Side-chain replacements in a minibinder against an SMP domain-containing protein

The target is an SMP domain-containing protein from Hypocreomycetidae, possibly a single domain of it, and the binder is a 65-residue minibinder. All structures and effects on binding described here come from computational prediction, not from laboratory measurement.

Target sequence: MERDIPQKDELQARAMEGRPITQSEASTIAANESDMTGRGPIKGGTAATAQSIHDRQQHFLEKAGDIARKPIDEITKKDAAEVQSAEEHL

Starting design: PKFETKQDILKFIKQILKGGGKSADEARKTLKKLKKEVEEIEDEETKDILNIFIRIANRIIKLLA

Backbone model:
Amino acid sequence: MERDIPQKDELQARAMEGRPITQSEASTIAANESDMTGRGPIKGGTAATAQSIHDRQQHFLEKAGDIARKPIDEITKKDAAEVQSAEEHL
Amino acid sequence: PKFETKQDILKFIKQILKGGGKSADEARKTLKKLKKEVEEIEDEETKDILNIFIRIANRIIKLLA
């Protein structure tokens, strides 16, 4: 195959470095796994890992964005805790 | 007081989240300048809070690069 599919460990290392795993990449891996299996993506496999990492990264960006769009005087301790929690799950 | 530094950091986070206007390299240069401003702050509580936002901004830059 001419496709260059990253391994699960490679994806986890990229996530630990703070580098993005895109939705397009996750979808491509899932399609390739489905082609290889003839059934669907591998349960607990590379595609599932990529999708989980992408979802967590998007959640963090969404929480950071929610706070950044607030007036400064409306930013609360709860808001800060939510962004820190999302950061810790990355 | 360093109220201007806090405002500059939050404005910077808003700007990089929009994804327009600056390259990752330009964003990193701006963040480095803001970090230096934070390091000059004498109030440790304020400094600690603003360093959290600096860390968050750095993570955002990496994710959007």

The starting design rests its first and third helices against a mostly helical site. On helix 1, Q7 and L10 meet target I72, while K14 and L17 lie by target A68. On helix 3, I56, R59, I60 and L63 gather around target F60, and R55 and R59 form salt bridges with target E87. Each variant is made from, and compared with, the best design so far, called the parent.

1. Binder R59, on helix 3, lies against target F60, E87 and L90 and pairs its charge with E87. Is binding expected to get worse or better with R59->A? Prediction: Worse, most likely. Alanine touches only target F60. The loss of the salt bridge and of the long side chain's packing probably explains this, and R59 stays.

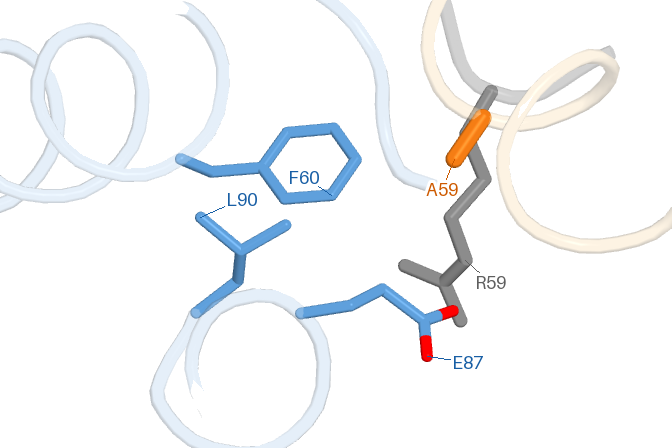
R59->A beside target F60, E87 and L90, with the old side chain in gray, the new one in orange and target residues in blue. Only one of the repeated predictions is pictured each time, with dashes for its possible hydrogen bonds; some don't hold up in repeat predictions, and the text doesn't count them.

2. Binder I56, a turn earlier on helix 3, rests on target F60 and V83. Is this binder improved by I56->L? Prediction: It appears not; modelled binding worsens. Leucine keeps both contacts and also reaches target E87, so lost contacts are not the explanation. Since the two side chains are similar in size and hydrophobicity, their different branching may be what matters.

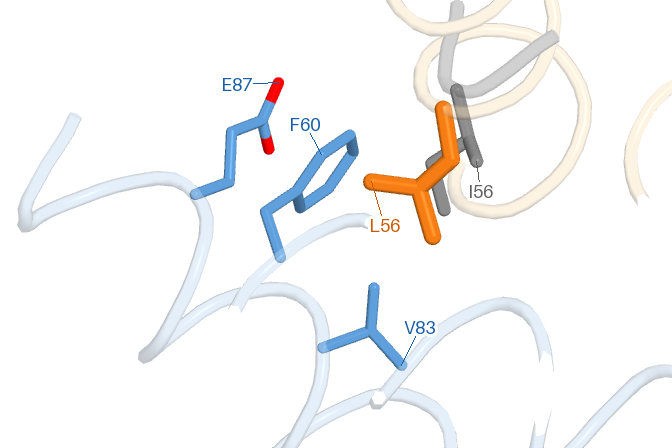
I56->L with target F60, V83 and E87.

3. Binder A65, in a loop at the chain's end, has no lasting contact with the target. What does A65->L do to the computed strength of the complex? Prediction: Strengthens it, and this variant becomes the parent. Leucine makes no lasting contact either, but binder F3 now touches target I72, and binder K6 touches target I72 and I75. The benefit may be indirect, through a shift in how the binder sits.

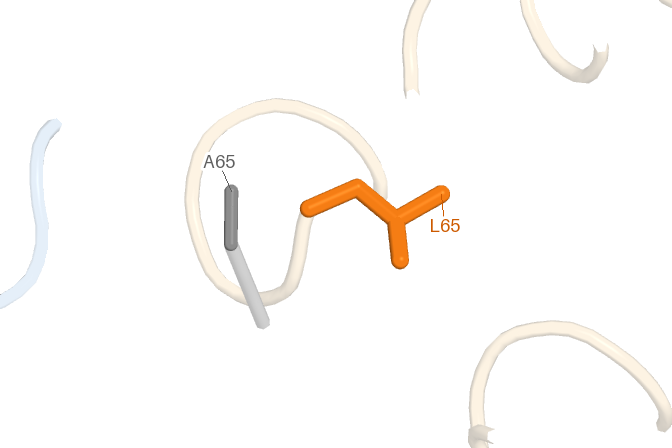
A65->L, with no target residue near enough to be drawn.

4. In the parent, binder I52 on helix 3 sits against target A80 and Q84. Is I52->N a gain-of-affinity replacement in the model? Prediction: No, it greatly reduces predicted affinity. Asparagine only grazes target Q84, binder K6 and F53 lose target I75, and binder I49 loses target K77. A polar amide probably covers the small nonpolar A80 poorly, loosening the surrounding interface.

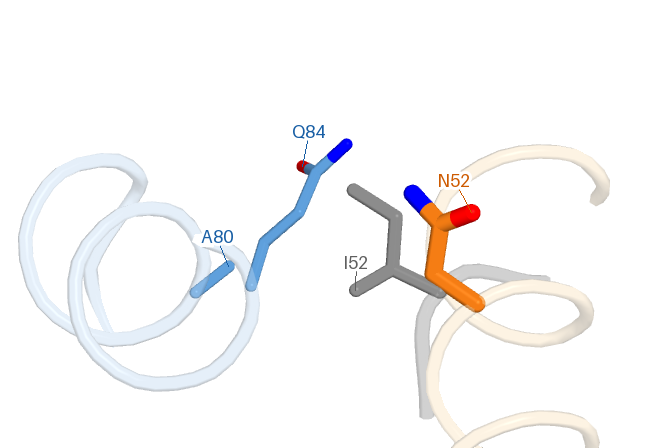
I52->N next to target A80 and Q84.

5. Binder I56 contacts target F60, V83 and E87 in the current parent. Is the I56->K variant predicted to be the better binder here? Prediction: No, predicted far worse. The binder can no longer be placed on the target with confidence. Although lysine could in principle pair with target E87, the cost of burying a charge beside F60 and V83 likely dominates.

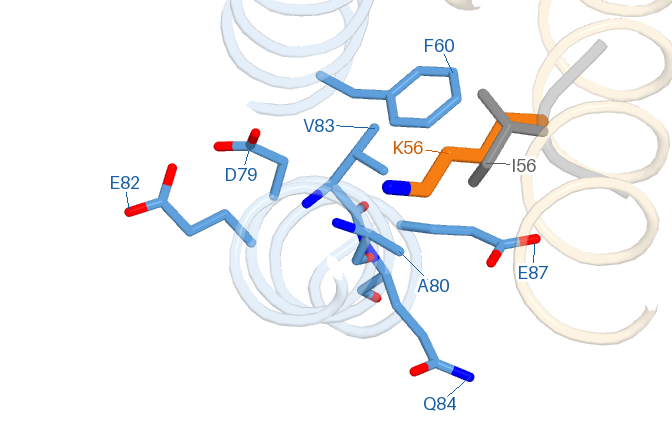
I56->K laid onto the parent's pose, among target residues including F60, V83 and E87.

6. Binder K14, on helix 1, only brushes target A68 in the parent. Does modelled binding get worse or better with K14->M? Prediction: Most likely neither. Methionine reaches target I67, A68, I72 and I75, while binder K6 loses target I75. The gain and loss may offset each other, or this position may simply contribute little. K14 is retained.

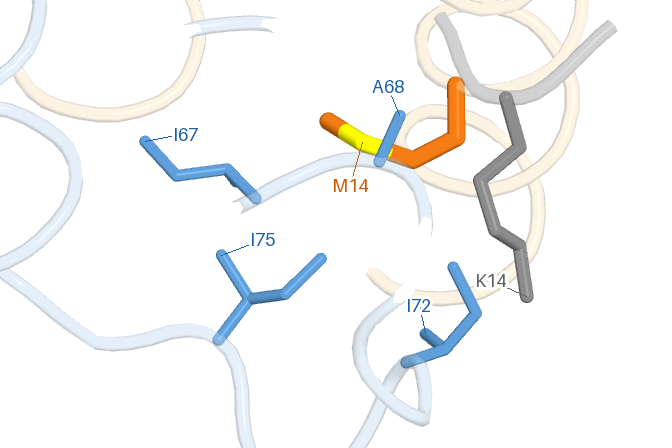
K14->M with target I67, A68, I72 and I75, the parent laid onto the variant's pose.

7. Binder Q7, also on helix 1, leans on target I72. Is this binder improved by Q7->K? Prediction: It appears not; expected binding hardly changes. Lysine touches the same target residue. Both side chains have a hydrocarbon stem and a polar tip, so either can plausibly rest on isoleucine while leaving its tip in water.

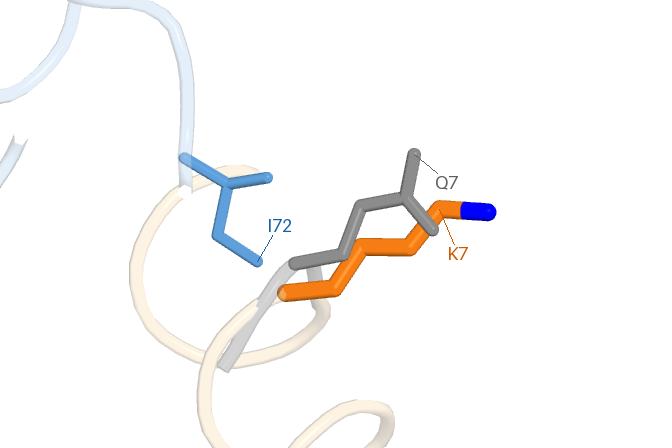
Q7->K beside target I72.

8. Binder F53, on helix 3, sets its ring among target I67, I75 and A80. What does F53->Y do to the predicted strength of the complex? Prediction: Weakens it. Tyrosine keeps these contacts, though binder I56 loses touch with target E87. The added hydroxyl probably fits poorly in these nonpolar surroundings, where it takes up room and may lack a hydrogen-bond partner.

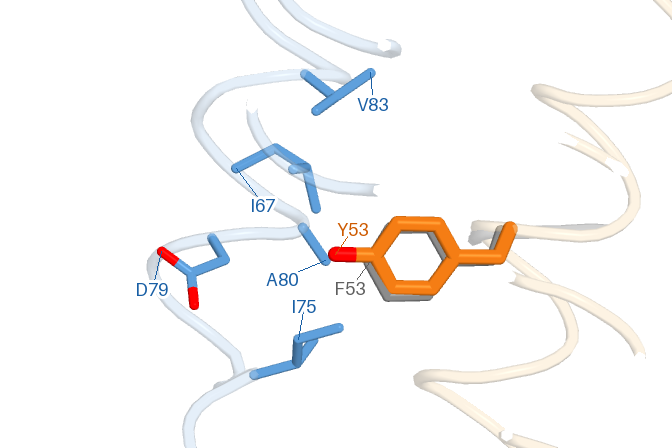
F53->Y amid target I67, I75, D79, A80 and V83.

9. Binder L10, on helix 1, lies against target I72 and I75. Is L10->I expected to be a gain-of-affinity replacement? Prediction: Yes, computed affinity improves, and the replacement is carried forward. Isoleucine holds both contacts and adds target A68, although binder Q7 loses target I72. Branching closer to the backbone seems to match this hydrophobic patch better.

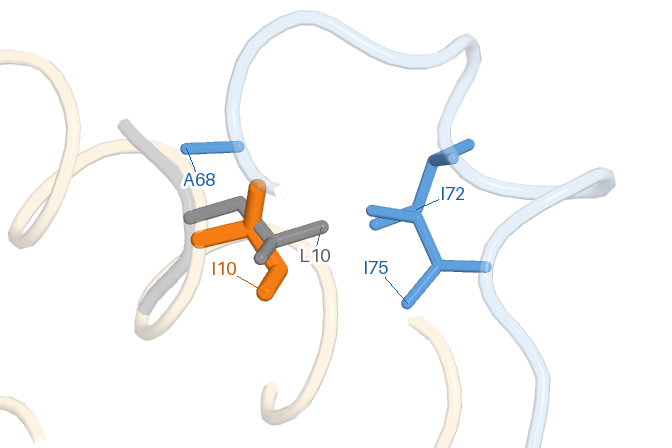
L10->I with target A68, I72 and I75.

10. Binder F3, early in helix 1, touches target I72. Is the F3->Y variant predicted to be the better binder here? Prediction: No, predicted comparable. Tyrosine still meets target I72, and binder Q7 regains its contact there. At this end of the interface the hydroxyl can probably remain in solvent, costing and adding little.

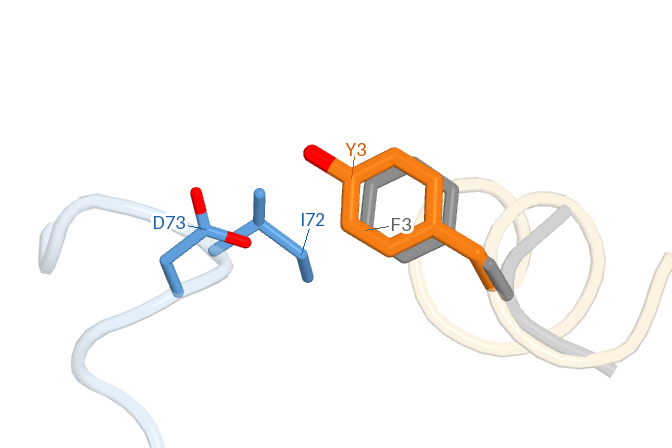
F3->Y near target I72 and D73.

11. Binder F53 still sits among target I67, I75 and A80. Is binding predicted to get worse or better with F53->H? Prediction: Much worse, most likely. No reliable arrangement of the complex emerges. Histidine is aromatic but smaller and considerably more polar, which suggests that this patch needs a hydrophobic surface and that a flat ring alone is insufficient.

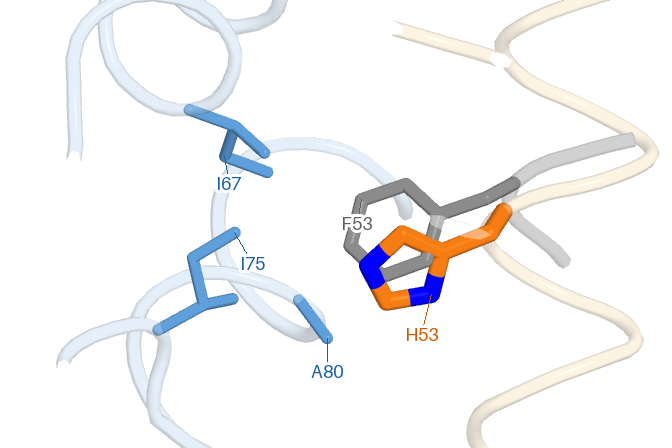
F53->H with target I67, I75 and A80.

12. Binder I56 rests on target F60 and V83 in this parent. Is the binder improved by I56->V? Prediction: It appears so, and this variant is the new parent. Valine keeps both contacts, binder F53 gains target V83, and binder Q7 regains target I72. Valine shares isoleucine's branch at the beta carbon, which leucine lacks, and being one carbon smaller it may let the helices settle closer.

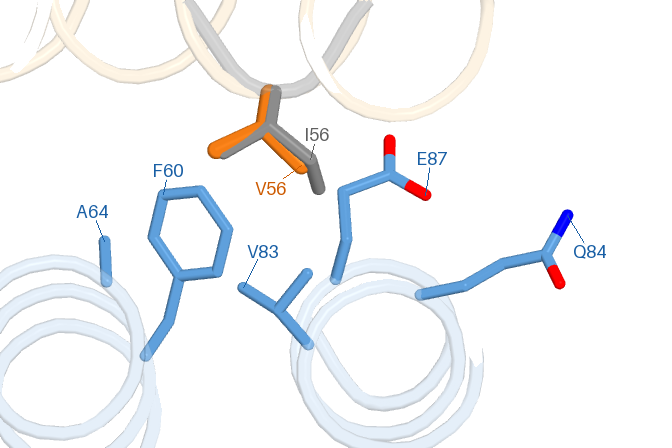
I56->V surrounded by target F60, A64, V83, Q84 and E87.

13. Binder F53 now contacts target I67, I75, A80 and V83. What does F53->L do to the modelled strength of the complex? Prediction: Weakens it. Leucine merely skims target I67. Binder I10 also loses target I72, and the salt bridge from binder E45 to target K77 disappears. Leucine is hydrophobic but apparently cannot span the space that the phenyl ring fills.

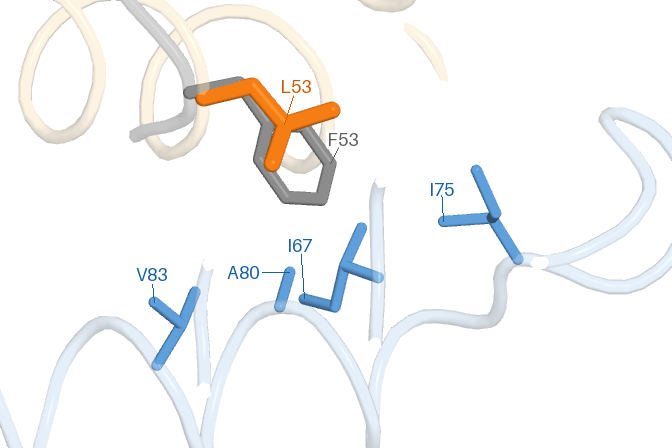
F53->L among target I67, I75, A80 and V83.

14. Binder F3 continues to lie against target I72. Is F3->L a gain-of-affinity replacement in the model? Prediction: No, predicted affinity is about the same. Leucine makes only a glancing contact with target I72. That the contact can fade at no evident cost suggests it contributes little.

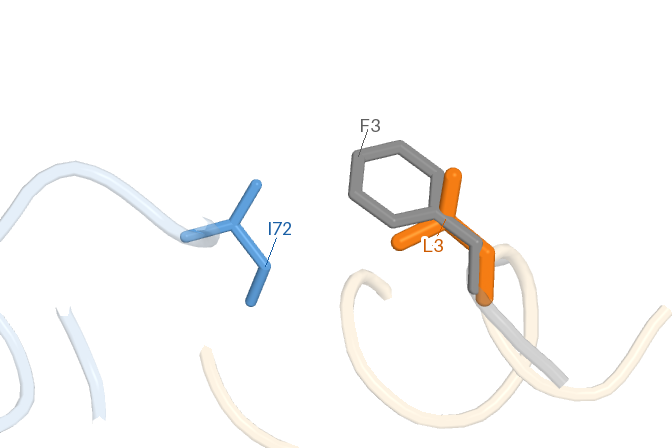
F3->L beside target I72.

15. Binder K14 rests on target A68 in the current parent. Is the K14->D variant predicted to be the better binder here? Prediction: No, predicted comparable. Aspartate also touches target A68, and binder R55 picks up a contact with target E87. With positive, negative and nonpolar side chains faring alike, this position appears to be permissive.

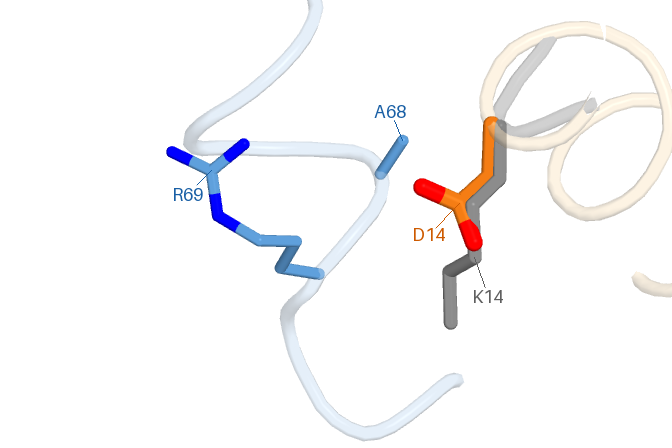
K14->D next to target A68 and R69.

16. The ring of binder F53 spans target I67, I75, A80 and V83. Does computed binding get worse or better with F53->V? Prediction: Far worse, most likely. The binder's position on the target becomes uncertain. Valine is shorter than leucine and presumably leaves a larger gap in the middle of the interface, so the side chain that suits position 56 does not suit position 53.

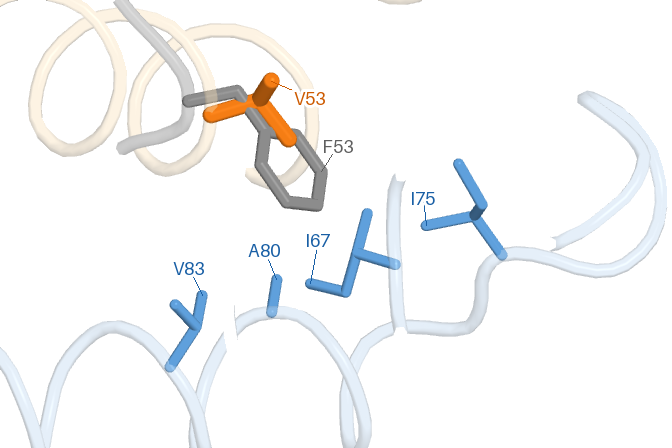
F53->V with target I67, I75, A80 and V83.

17. Binder I10 covers target A68, I72 and I75. Is this binder improved by I10->E? Prediction: It appears not; predicted binding worsens sharply. The variant has no dependable placement on the target. Glutamate would have to shed water against side chains that cannot balance its charge, a likely reason for so large a loss.

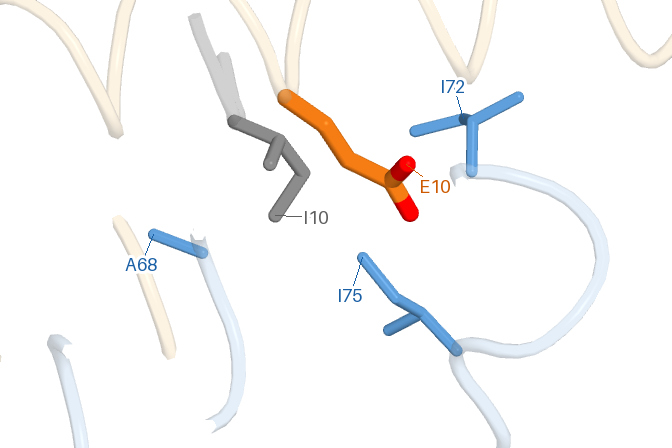
I10->E laid onto the parent's pose, by target A68, I72 and I75.

18. Binder F3 has target I72 as its partner in the parent. What does F3->M do to the expected strength of the complex? Prediction: Nothing notable. Methionine scarcely reaches target I72, and binder R55 gains a contact with target E87. As with tyrosine and leucine, the exact shape at position 3 seems unimportant, and F3 stays.

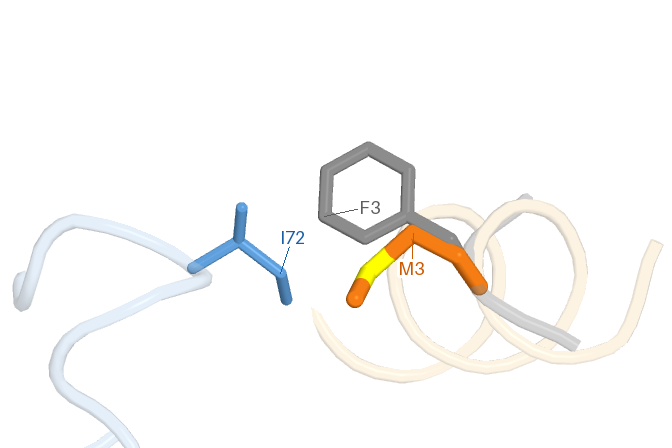
F3->M near target I72.

The best design overall is variant 12, which carries L10->I + I56->V + A65->L. It is predicted to bind far better than the starting design, and its interface is modelled with confidence.

Final design: PKFETKQDIIKFIKQILKGGGKSADEARKTLKKLKKEVEEIEDEETKDILNIFIRVANRIIKLLL

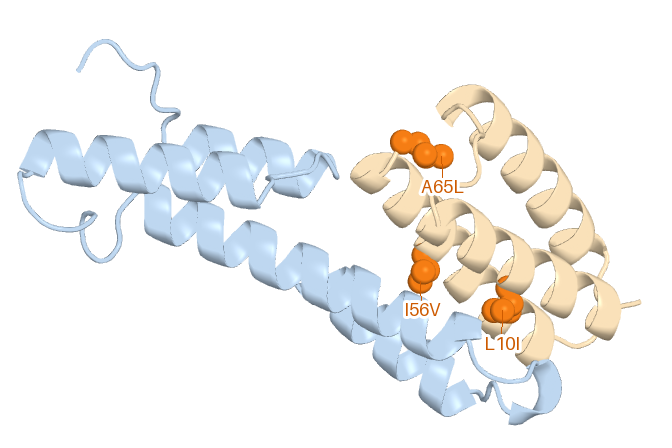
The whole final complex, with the target in pale blue, the binder in pale orange and the side chains that differ from the start as orange spheres.

Against this target, the predictions favor a closely fitted hydrophobic core at binder positions 10, 52, 53 and 56. Position 10 does best with isoleucine against target A68, I72 and I75, and position 52 prefers isoleucine to asparagine over target A80 and Q84. Position 53 calls for a large nonpolar ring among target I67, I75, A80 and V83, with phenylalanine ahead of every alternative tried. Position 56 favors a compact, beta-branched side chain against target F60 and V83, with valine ahead of isoleucine and isoleucine ahead of leucine.

Around that core, the predictions favor arginine at binder position 59, which lies along target F60 and L90 and forms a salt bridge with target E87. They also favor leucine at position 65, though no direct contact explains why. Binder positions 3, 7 and 14 tolerate the replacements tried without benefiting from them. The changes to avoid are charge at positions 10 and 56, polar groups at 52 and 53, and smaller side chains at 53 and 59.